# Fitting a nanobody to a UPF0102 protein

Our starting design is a 120-residue nanobody that sets all three CDR loops and part of its framework against the target, the UPF0102 protein SAMN02745174_00709 from Fusobacteriaceae. Every structure and binding outcome here is computed, not measured.

Target sequence: MISNRSKGFIYEEKAISFLEKEGLHILCKNYMGSYGELDIICKKDKTLIFVEVKYRKNSDYGYGQEAIDTKKQRRLYYTAMEYIRKNRYYNWSIRFDAVIFLDEKIHWIKNILWGDEIGF

Starting binder: EVQLLESGGGLVQPGGSLRLSCAASGFWLSDGIMSWVRQAPGKGPEWVSAIFVLFDWTDYADSVKGRFTISRDNSKNTLYLQMNSLRAEDTAVYYCAKNAFEGESERDYRGQGTLVTVSS

Predicted structure:
Amino acid sequence: MISNRSKGFIYEEKAISFLEKEGLHILCKNYMGSYGELDIICKKDKTLIFVEVKYRKNSDYGYGQEAIDTKKQRRLYYTAMEYIRKNRYYNWSIRFDAVIFLDEKIHWIKNILWGDEIGF
Amino acid sequence: EVQLLESGGGLVQPGGSLRLSCAASGFWLSDGIMSWVRQAPGKGPEWVSAIFVLFDWTDYADSVKGRFTISRDNSKNTLYLQMNSLRAEDTAVYYCAKNAFEGESERDYRGQGTLVTVSS
């Protein structure tokens, strides 16, 4: 029996492999910041990309329709800012993506958060 | 449309001071990361300082730490760089810059620059 934590690890590793095949360079996984966690941090072409990994089972819901509530959005943003400061990525574009595993299929959704929509 | 306009440069003697301004339009200085970057004649761009606007976290290149201070005034939507104890090697065109979210249409998250010349 695979626990939810063990399933999360499996899908995170699959997401990493997928992102590497798509040309992204993995910088960090499971980053624990003061404000929350980031599942995968990667880069491509002077863009720093923060990726959330989700697993959905037996679902008919739309792939990009899962809402991220305002509090989660802020935690992701704050944690990303902390990572940027620690590693001095000051001249980089930033992006937040999701990788969703639905019925054994991978769905990569780019730009799930925008600066204007993060609730400032 | 995002626009940044630097001003306050000029000719100054070694040991002198200048205060640079960066007037922002098309967005509010309420979030994100603002930076000062400089480019000396014949050299590539060099990051100088950054401020994480939401947190008032600041960071500085070792070469300017203790001499330069980044700040902002939200009521004027303006970023500042106070430069003290100036040295000849601080001679450069200074730019303010904003980290962009990928997919934003403007590439010019850097102003036109303002020239600082430190000379006897």
């Amino acid at each position: 029996m695979i626990s939810n934590r063990s399933k999360g690890f499996i899908y995170e590793e699959k997401a990493i492999s997928f992102l590497e095949k798509e040309g992204l360079h993995i910088l960090c996984k499971n980053y624990m910041g003061s404000y929350g966690e980031l599942d995968i941090i990667c880069k491509k072409d002077k863009t720093l990309i923060f990726v959330e990994v989700k697993y959905r089972k037996n679902s008919d819901y739309g792939y990009g329709q899962e809402a991220i509530d305002t509090k989660k959005q802020r935690r992701l943003y704050y944690t990303a800012m902390e990572y940027i400061r620690k590693n001095r990525y000051y001249n980089w574009s930033i992006r937040f993506d999701a990788v969703i595993f639905l019925d054994e299929k991978i769905h990569w959704i780019k730009n799930i958060l925008w600066g204007d929509e993060i609730g400032f | 449309e995002v626009q940044l306009l630097e001003s306050g440069g000029g000719l100054v003697q070694p040991g002198g001071s200048l205060r640079l301004s960066c007037a922002a339009s098309g967005f509010w200085l309420s979030d994100g990361i603002m930076s000062w970057v400089r480019q000396a004649p014949g050299k590539g761009p060099e990051w100088v300082s950054a401020i994480f606007v939401l947190f008032d976290w600041t960071d500085y290149a070792d070469s300017v730490k203790g001499r330069f201070t980044i700040s902002r005034d939200n009521s004027k939507n303006t970023l500042y760089l106070q430069m003290n104890s100036l040295r000849a090697e601080d001679t450069a065109v200074y730019y303010c810059a904003k980290n962009a979210f990928e997919g934003e249409s403007e590439r010019d998250y850097r102003g036109q620059g303002t020239l600082v010349t430190v000379s006897s």

Numbering is sequential along each chain and follows no antibody scheme. The binder's I33 in CDR1 and F52, L54, F55 and W57 in CDR2 cover a helical surface bearing the target's Y78, M81, I84 and R85. The binder's W47 and D59 meet a target loop at R88 and Y90. CDR3 makes backbone hydrogen bonds with a target strand at I94.

At each step we compare one substitution with the incumbent, the best design so far.

## The salt bridges

Does E102T make the binder–target association less stable? No, predicted stability is about the same, and we keep E102. This CDR3 glutamate lies against the target's T47, forms a salt bridge with R95 and shares a backbone hydrogen bond with I94. Threonine only grazes the target's I94 and N111, and the binder's F101 loses contact with the target's W114. The contacts do not explain why these losses cost so little.

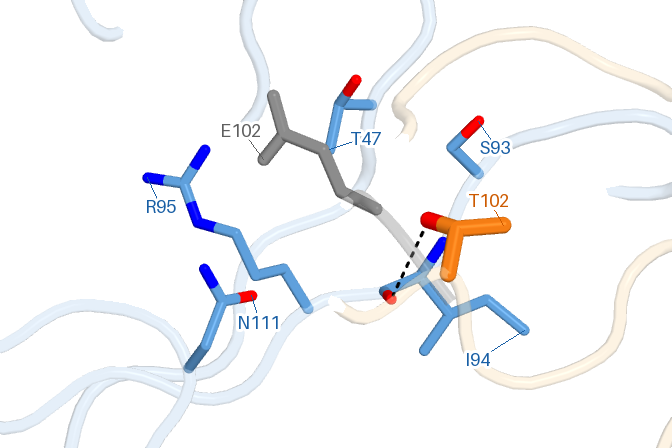
E102T near the target's T47, I94, R95 and N111, with the old side chain gray, the new one orange and target residues blue. Throughout, dashed lines are the polar contacts of just the one model drawn; the text follows the consensus of the predictions, so the two can differ.

Is D59K deleterious to binding? Yes, severely so in the prediction. The CDR2 aspartate forms a salt bridge with the target's R88, and both hydrogen bonds to and rests against Y90. With lysine, the binder cannot be placed reliably. A plausible reading is that it loses a well-matched partner for both residues and brings a positive charge up to an arginine.

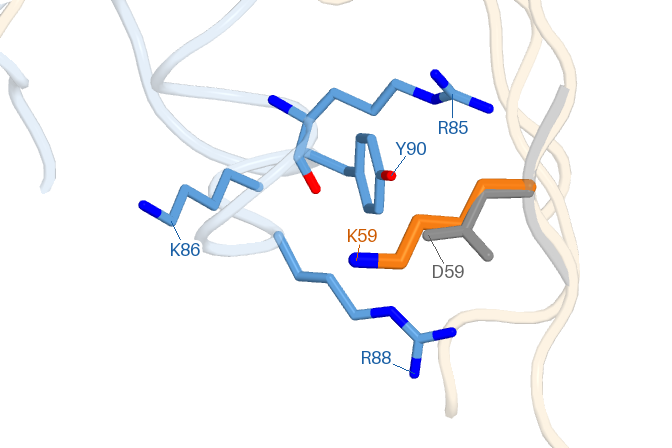
D59K laid onto the earlier design's pose, beside the target's R85, K86, R88 and Y90.

## CDR1 and CDR2 around the helical surface

Is binding preserved in the G32F variant? It is predicted to be preserved and improved, so this becomes the incumbent. The CDR1 glycine hydrogen bonds through its backbone to the target's Y77. Phenylalanine only brushes Y77 and G115, while the binder's D31 takes over that bond.

In CDR2, F55 gains the target's Y35 and W57 gains its Y90, but F52 gives up its contacts with I84, R85 and Y90. The benefit may come from this broader resettling, since the new ring itself touches so little.

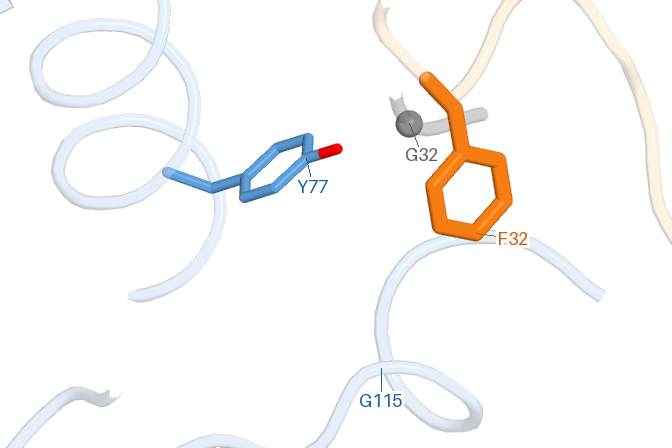
G32F with the target's Y77 and G115.

Would F55I make the binder better? Probably not; it looks far worse. In the incumbent, this CDR2 ring lies against the target's Y35, Y78 and E82. Isoleucine makes only glancing contact with Y35 and R85, although the binder's F52 regains the target's R85. Isoleucine is still hydrophobic, so shape is the likelier problem: a side chain that branches next to the backbone may fit poorly against the two tyrosines.

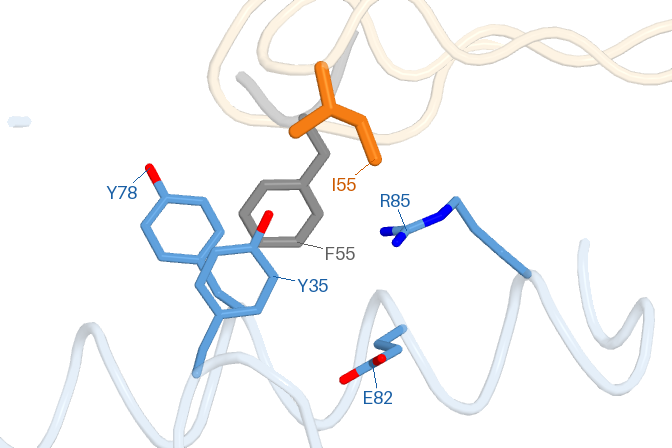
F55I among the target's Y35, Y78, E82 and R85.

What is the binding outcome of F52W? A predicted reduction. Phenylalanine at this CDR2 position rests on the target's M81, and tryptophan keeps that contact while adding Y78. The contacts alone do not account for the decline, though the larger ring may be awkward to accommodate. Touching more of the target does not guarantee a better design.

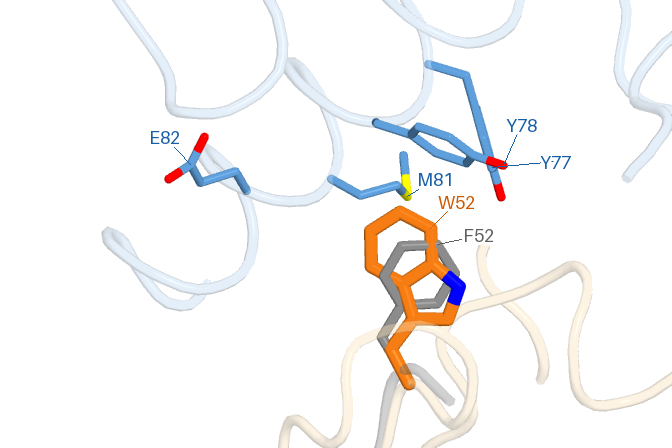
F52W beside the target's Y77, Y78, M81 and E82.

Does W28F destabilize the association? No, modelled stability is about the same, and W28 stays. Neither ring makes a lasting contact with the target from this CDR1 position, so the exchange presumably has little at the interface to disturb.

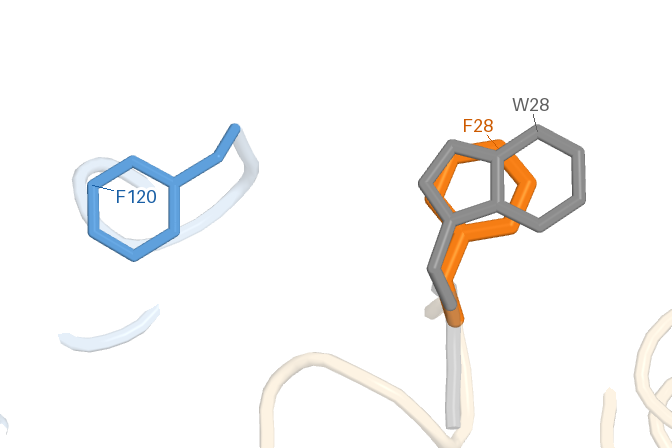
W28F with the target's F120.

## Hydrophobic contacts of CDR3 and CDR2

Is F101N deleterious to binding? Yes, the predicted loss is large. From CDR3, F101 nestles among the target's Y77, I94, F96, W114, G115 and I118, a largely nonpolar patch. Asparagine merely skims S93, I94, W114, G115 and D116. Elsewhere, the binder's W57 trades the target's Y90 for Y35 and E82. A small polar amide is probably a poor replacement for a ring that shields so much greasy surface from water.

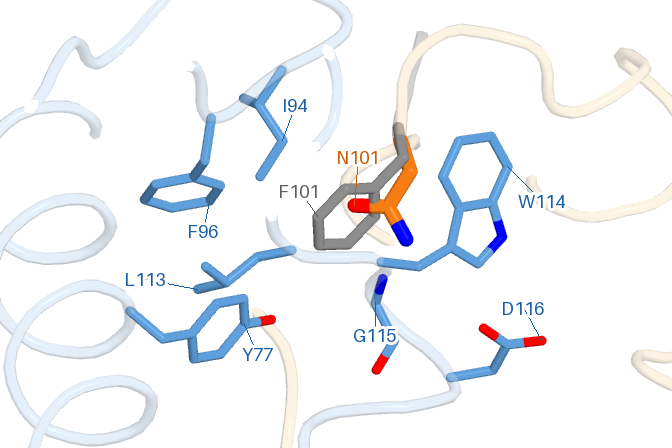
F101N among the target's Y77, I94, F96, W114, G115 and D116.

Is binding preserved with F101V? No, it is predicted to fall sharply. Of the ring's partners on the target, valine retains only I94 and G115. The binder's W57 makes the same trade as before, and its E102 loses the target's T47. Nonpolar character alone seems insufficient here, as valine is probably too short to span the patch.

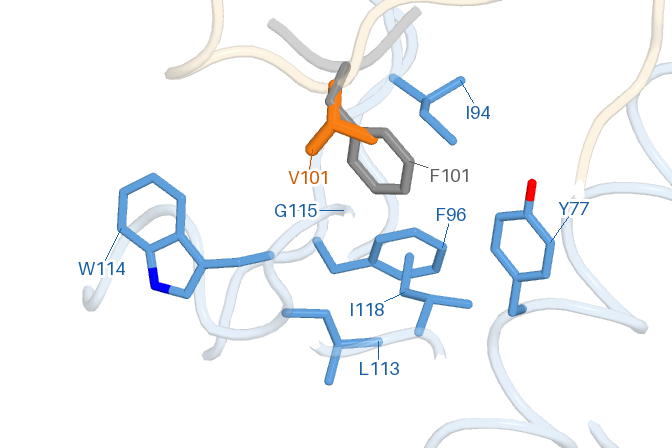
F101V among the target's Y77, I94, F96, W114, G115 and I118.

Would F55L make the binder better? Probably, yes: predicted binding improves, and L55 joins F32 in the incumbent. Leucine holds on to the target's Y35 and Y78 while letting go of E82. The target's Y77 also changes partners, from the binder's F101 to its F52.

Compare this with isoleucine, which has the same atoms but branches closer to the backbone. Position 55 apparently needs no aromatic ring, provided its side chain is shaped to lie against both tyrosines.

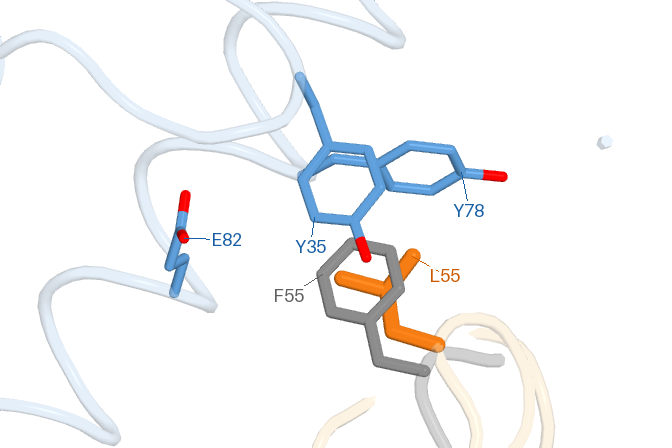
F55L beside the target's Y35, Y78 and E82.

What does F101L do to binding? The prediction is a reduction. In the current incumbent, F101 touches the target's I94, F96, W114, G115 and I118, whereas leucine keeps only I94. The exchange that helps at position 55 thus hurts here, probably because this patch calls for the breadth of a flat ring.

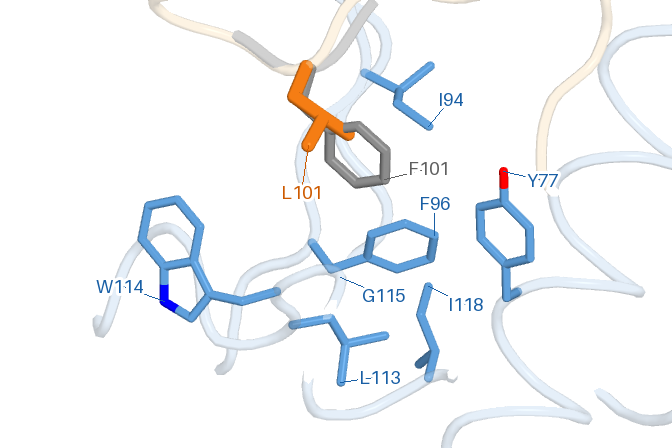
F101L with the target's I94, F96, W114, G115 and I118.

## The target loop at R88 and Y90

Does D59I make the association less stable? Yes, it is predicted to be much less stable. Isoleucine can supply neither the aspartate's salt bridge to the target's R88 nor its hydrogen bond to Y90, and no dependable binding arrangement emerges. Because isoleucine is uncharged, repulsion is unlikely to be the whole explanation for the earlier lysine result.

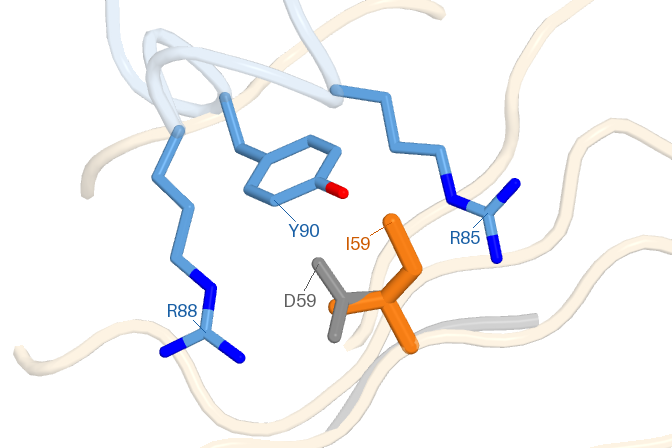
D59I superimposed on the earlier design's pose, near the target's R85, R88 and Y90.

Is D59A deleterious? Yes, computed binding is far worse, and the binder's position on the target is again uncertain. Alanine removes the carboxylate without adding bulk, so crowding is an unlikely cause. That points to the missing polar bonds with the target's R88 and Y90.

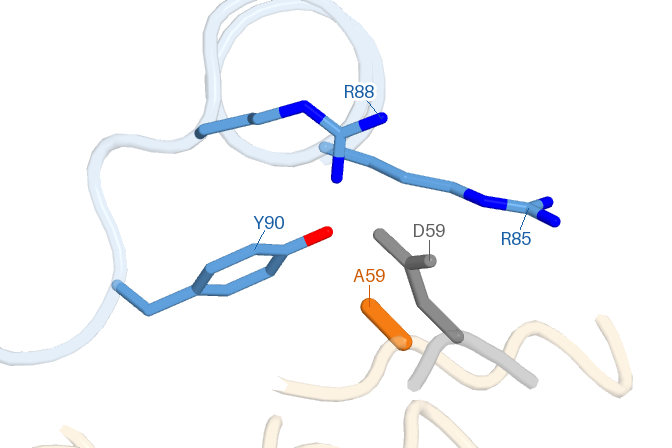
D59A with the target's R85, R88 and Y90.

Is binding preserved in the D59W variant? No, it is greatly reduced in the prediction, which yields no trustworthy placement. In principle, tryptophan can stack against an arginine or a tyrosine, but nothing suggests that this makes up for the aspartate's bonds. Positive, branched, small and aromatic replacements all fare badly, and all lack the carboxylate.

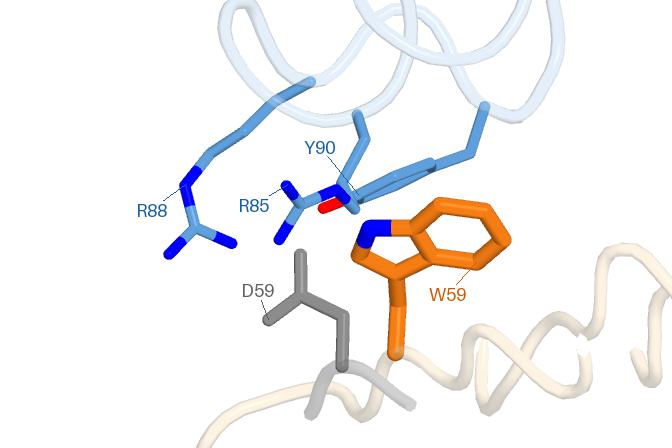
D59W with the target's R85, R88 and Y90.

## CDR1 and the target's C-terminal stretch

Would D31Y make the binder better? Probably not; it looks unchanged, so D31 stays. Both residues hydrogen bond to the target's Y77 through the backbone, while their other contact moves from the target's F120 to G119. A bond made by the main chain can survive a very different side chain, which may explain the tolerance.

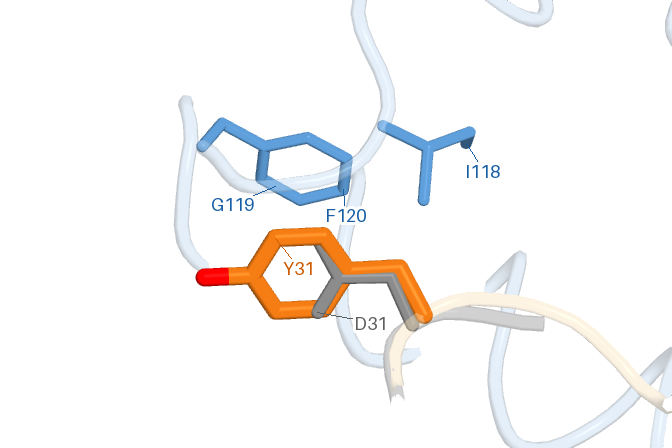
D31Y beside the target's I118, G119 and F120.

What is the binding outcome of F32I? A large predicted reduction. In this incumbent, F32 leans on the target's I118. Isoleucine instead engages Y77, M81 and I94, and the binder shifts on the target.

The binder's F52 picks up the target's I84, R85 and Y90 but leaves Y77. Its D31 loses the hydrogen bond to the target's Y77, and its L54 comes away from Y78. The new local contacts appear to come at the price of a poorer overall fit.

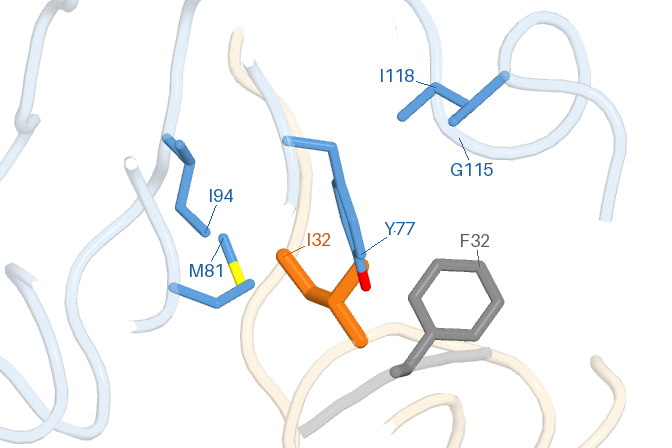
F32I among the target's Y77, M81, I94, G115 and I118.

## CDR3 between helix and strand

Does N99D make the association less stable? Yes, far less stable by prediction. In the starting design, this CDR3 asparagine hydrogen bonds to the backbone of the target's Y89 and W92, but in the incumbent it only lightly touches Y77, M81 and I94. Aspartate leaves no reliable complex to inspect. One likely cause is the cost of stripping water from a charged group in such nonpolar surroundings.

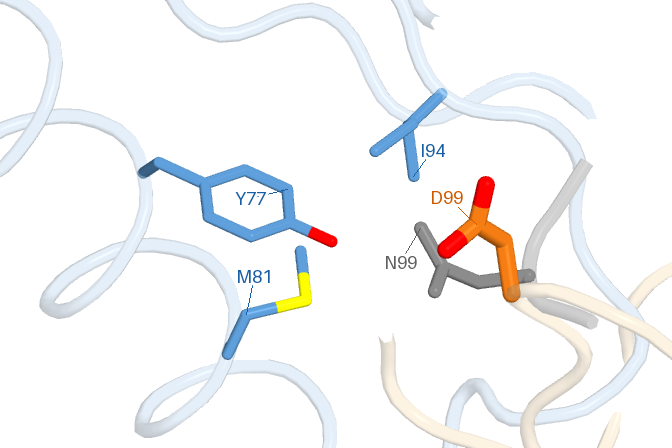
N99D laid onto the earlier design's pose, near the target's Y77, M81 and I94.

Is N99L deleterious to binding? No, it is predicted to be advantageous, and the variant becomes the incumbent. Where asparagine makes only faint contact, leucine settles against the target's M81 and I84 on the helix and I94 on the strand. The binder's neighboring A100 also gains contact with the target's S93. Together with the aspartate result, this suggests a hydrophobic site that a polar side chain serves poorly.

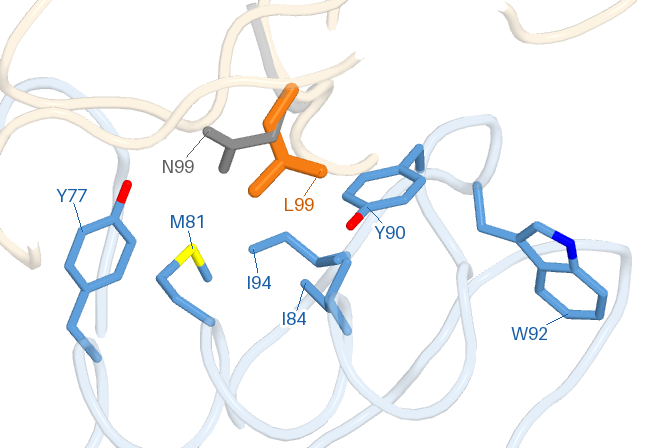
N99L among the target's Y77, M81, I84, Y90, W92 and I94.

## The whole interface

The best design in this series carries G32F/F55L/N99L. It ranks far above the start in predicted binding, and its interface is modelled with confidence.

Final binder: EVQLLESGGGLVQPGGSLRLSCAASGFWLSDFIMSWVRQAPGKGPEWVSAIFVLLDWTDYADSVKGRFTISRDNSKNTLYLQMNSLRAEDTAVYYCAKLAFEGESERDYRGQGTLVTVSS

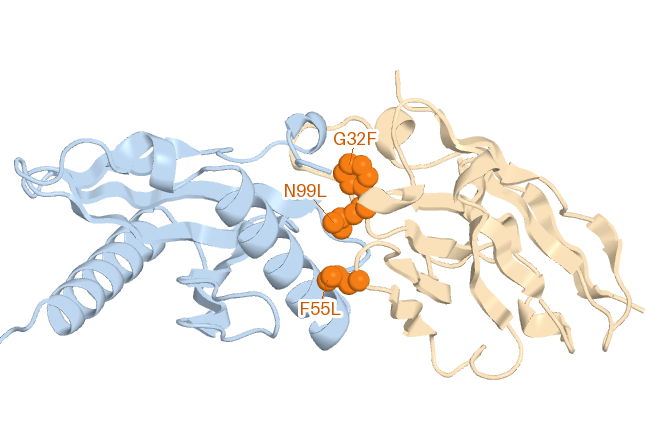
The final complex, with the target pale blue, the binder pale orange and the side chains changed by G32F/F55L/N99L as orange spheres.

So what does this target want from a binder? The predictions favor a broad hydrophobic face with a specific polar anchor. That anchor is the binder's D59, paired with the target's R88 and Y90. In CDR3, they favor phenylalanine at 101 to span the target's patch around I94, F96 and W114, and leucine at 99 to bridge helix and strand. In CDR2, they favor leucine at 55 against the target's Y35 and Y78, and phenylalanine over tryptophan at 52. In CDR1, phenylalanine at 32 does best, perhaps through its effect on how the binder sits.

Binder positions 28, 31 and 102 each tolerate the one alternative tried, even though the change at 102 removes a salt bridge. The predictions argue against removing the carboxylate at 59, shrinking the side chain at 101, placing a negative charge at 99, or treating isoleucine as an interchangeable hydrophobic residue at 32 or 55.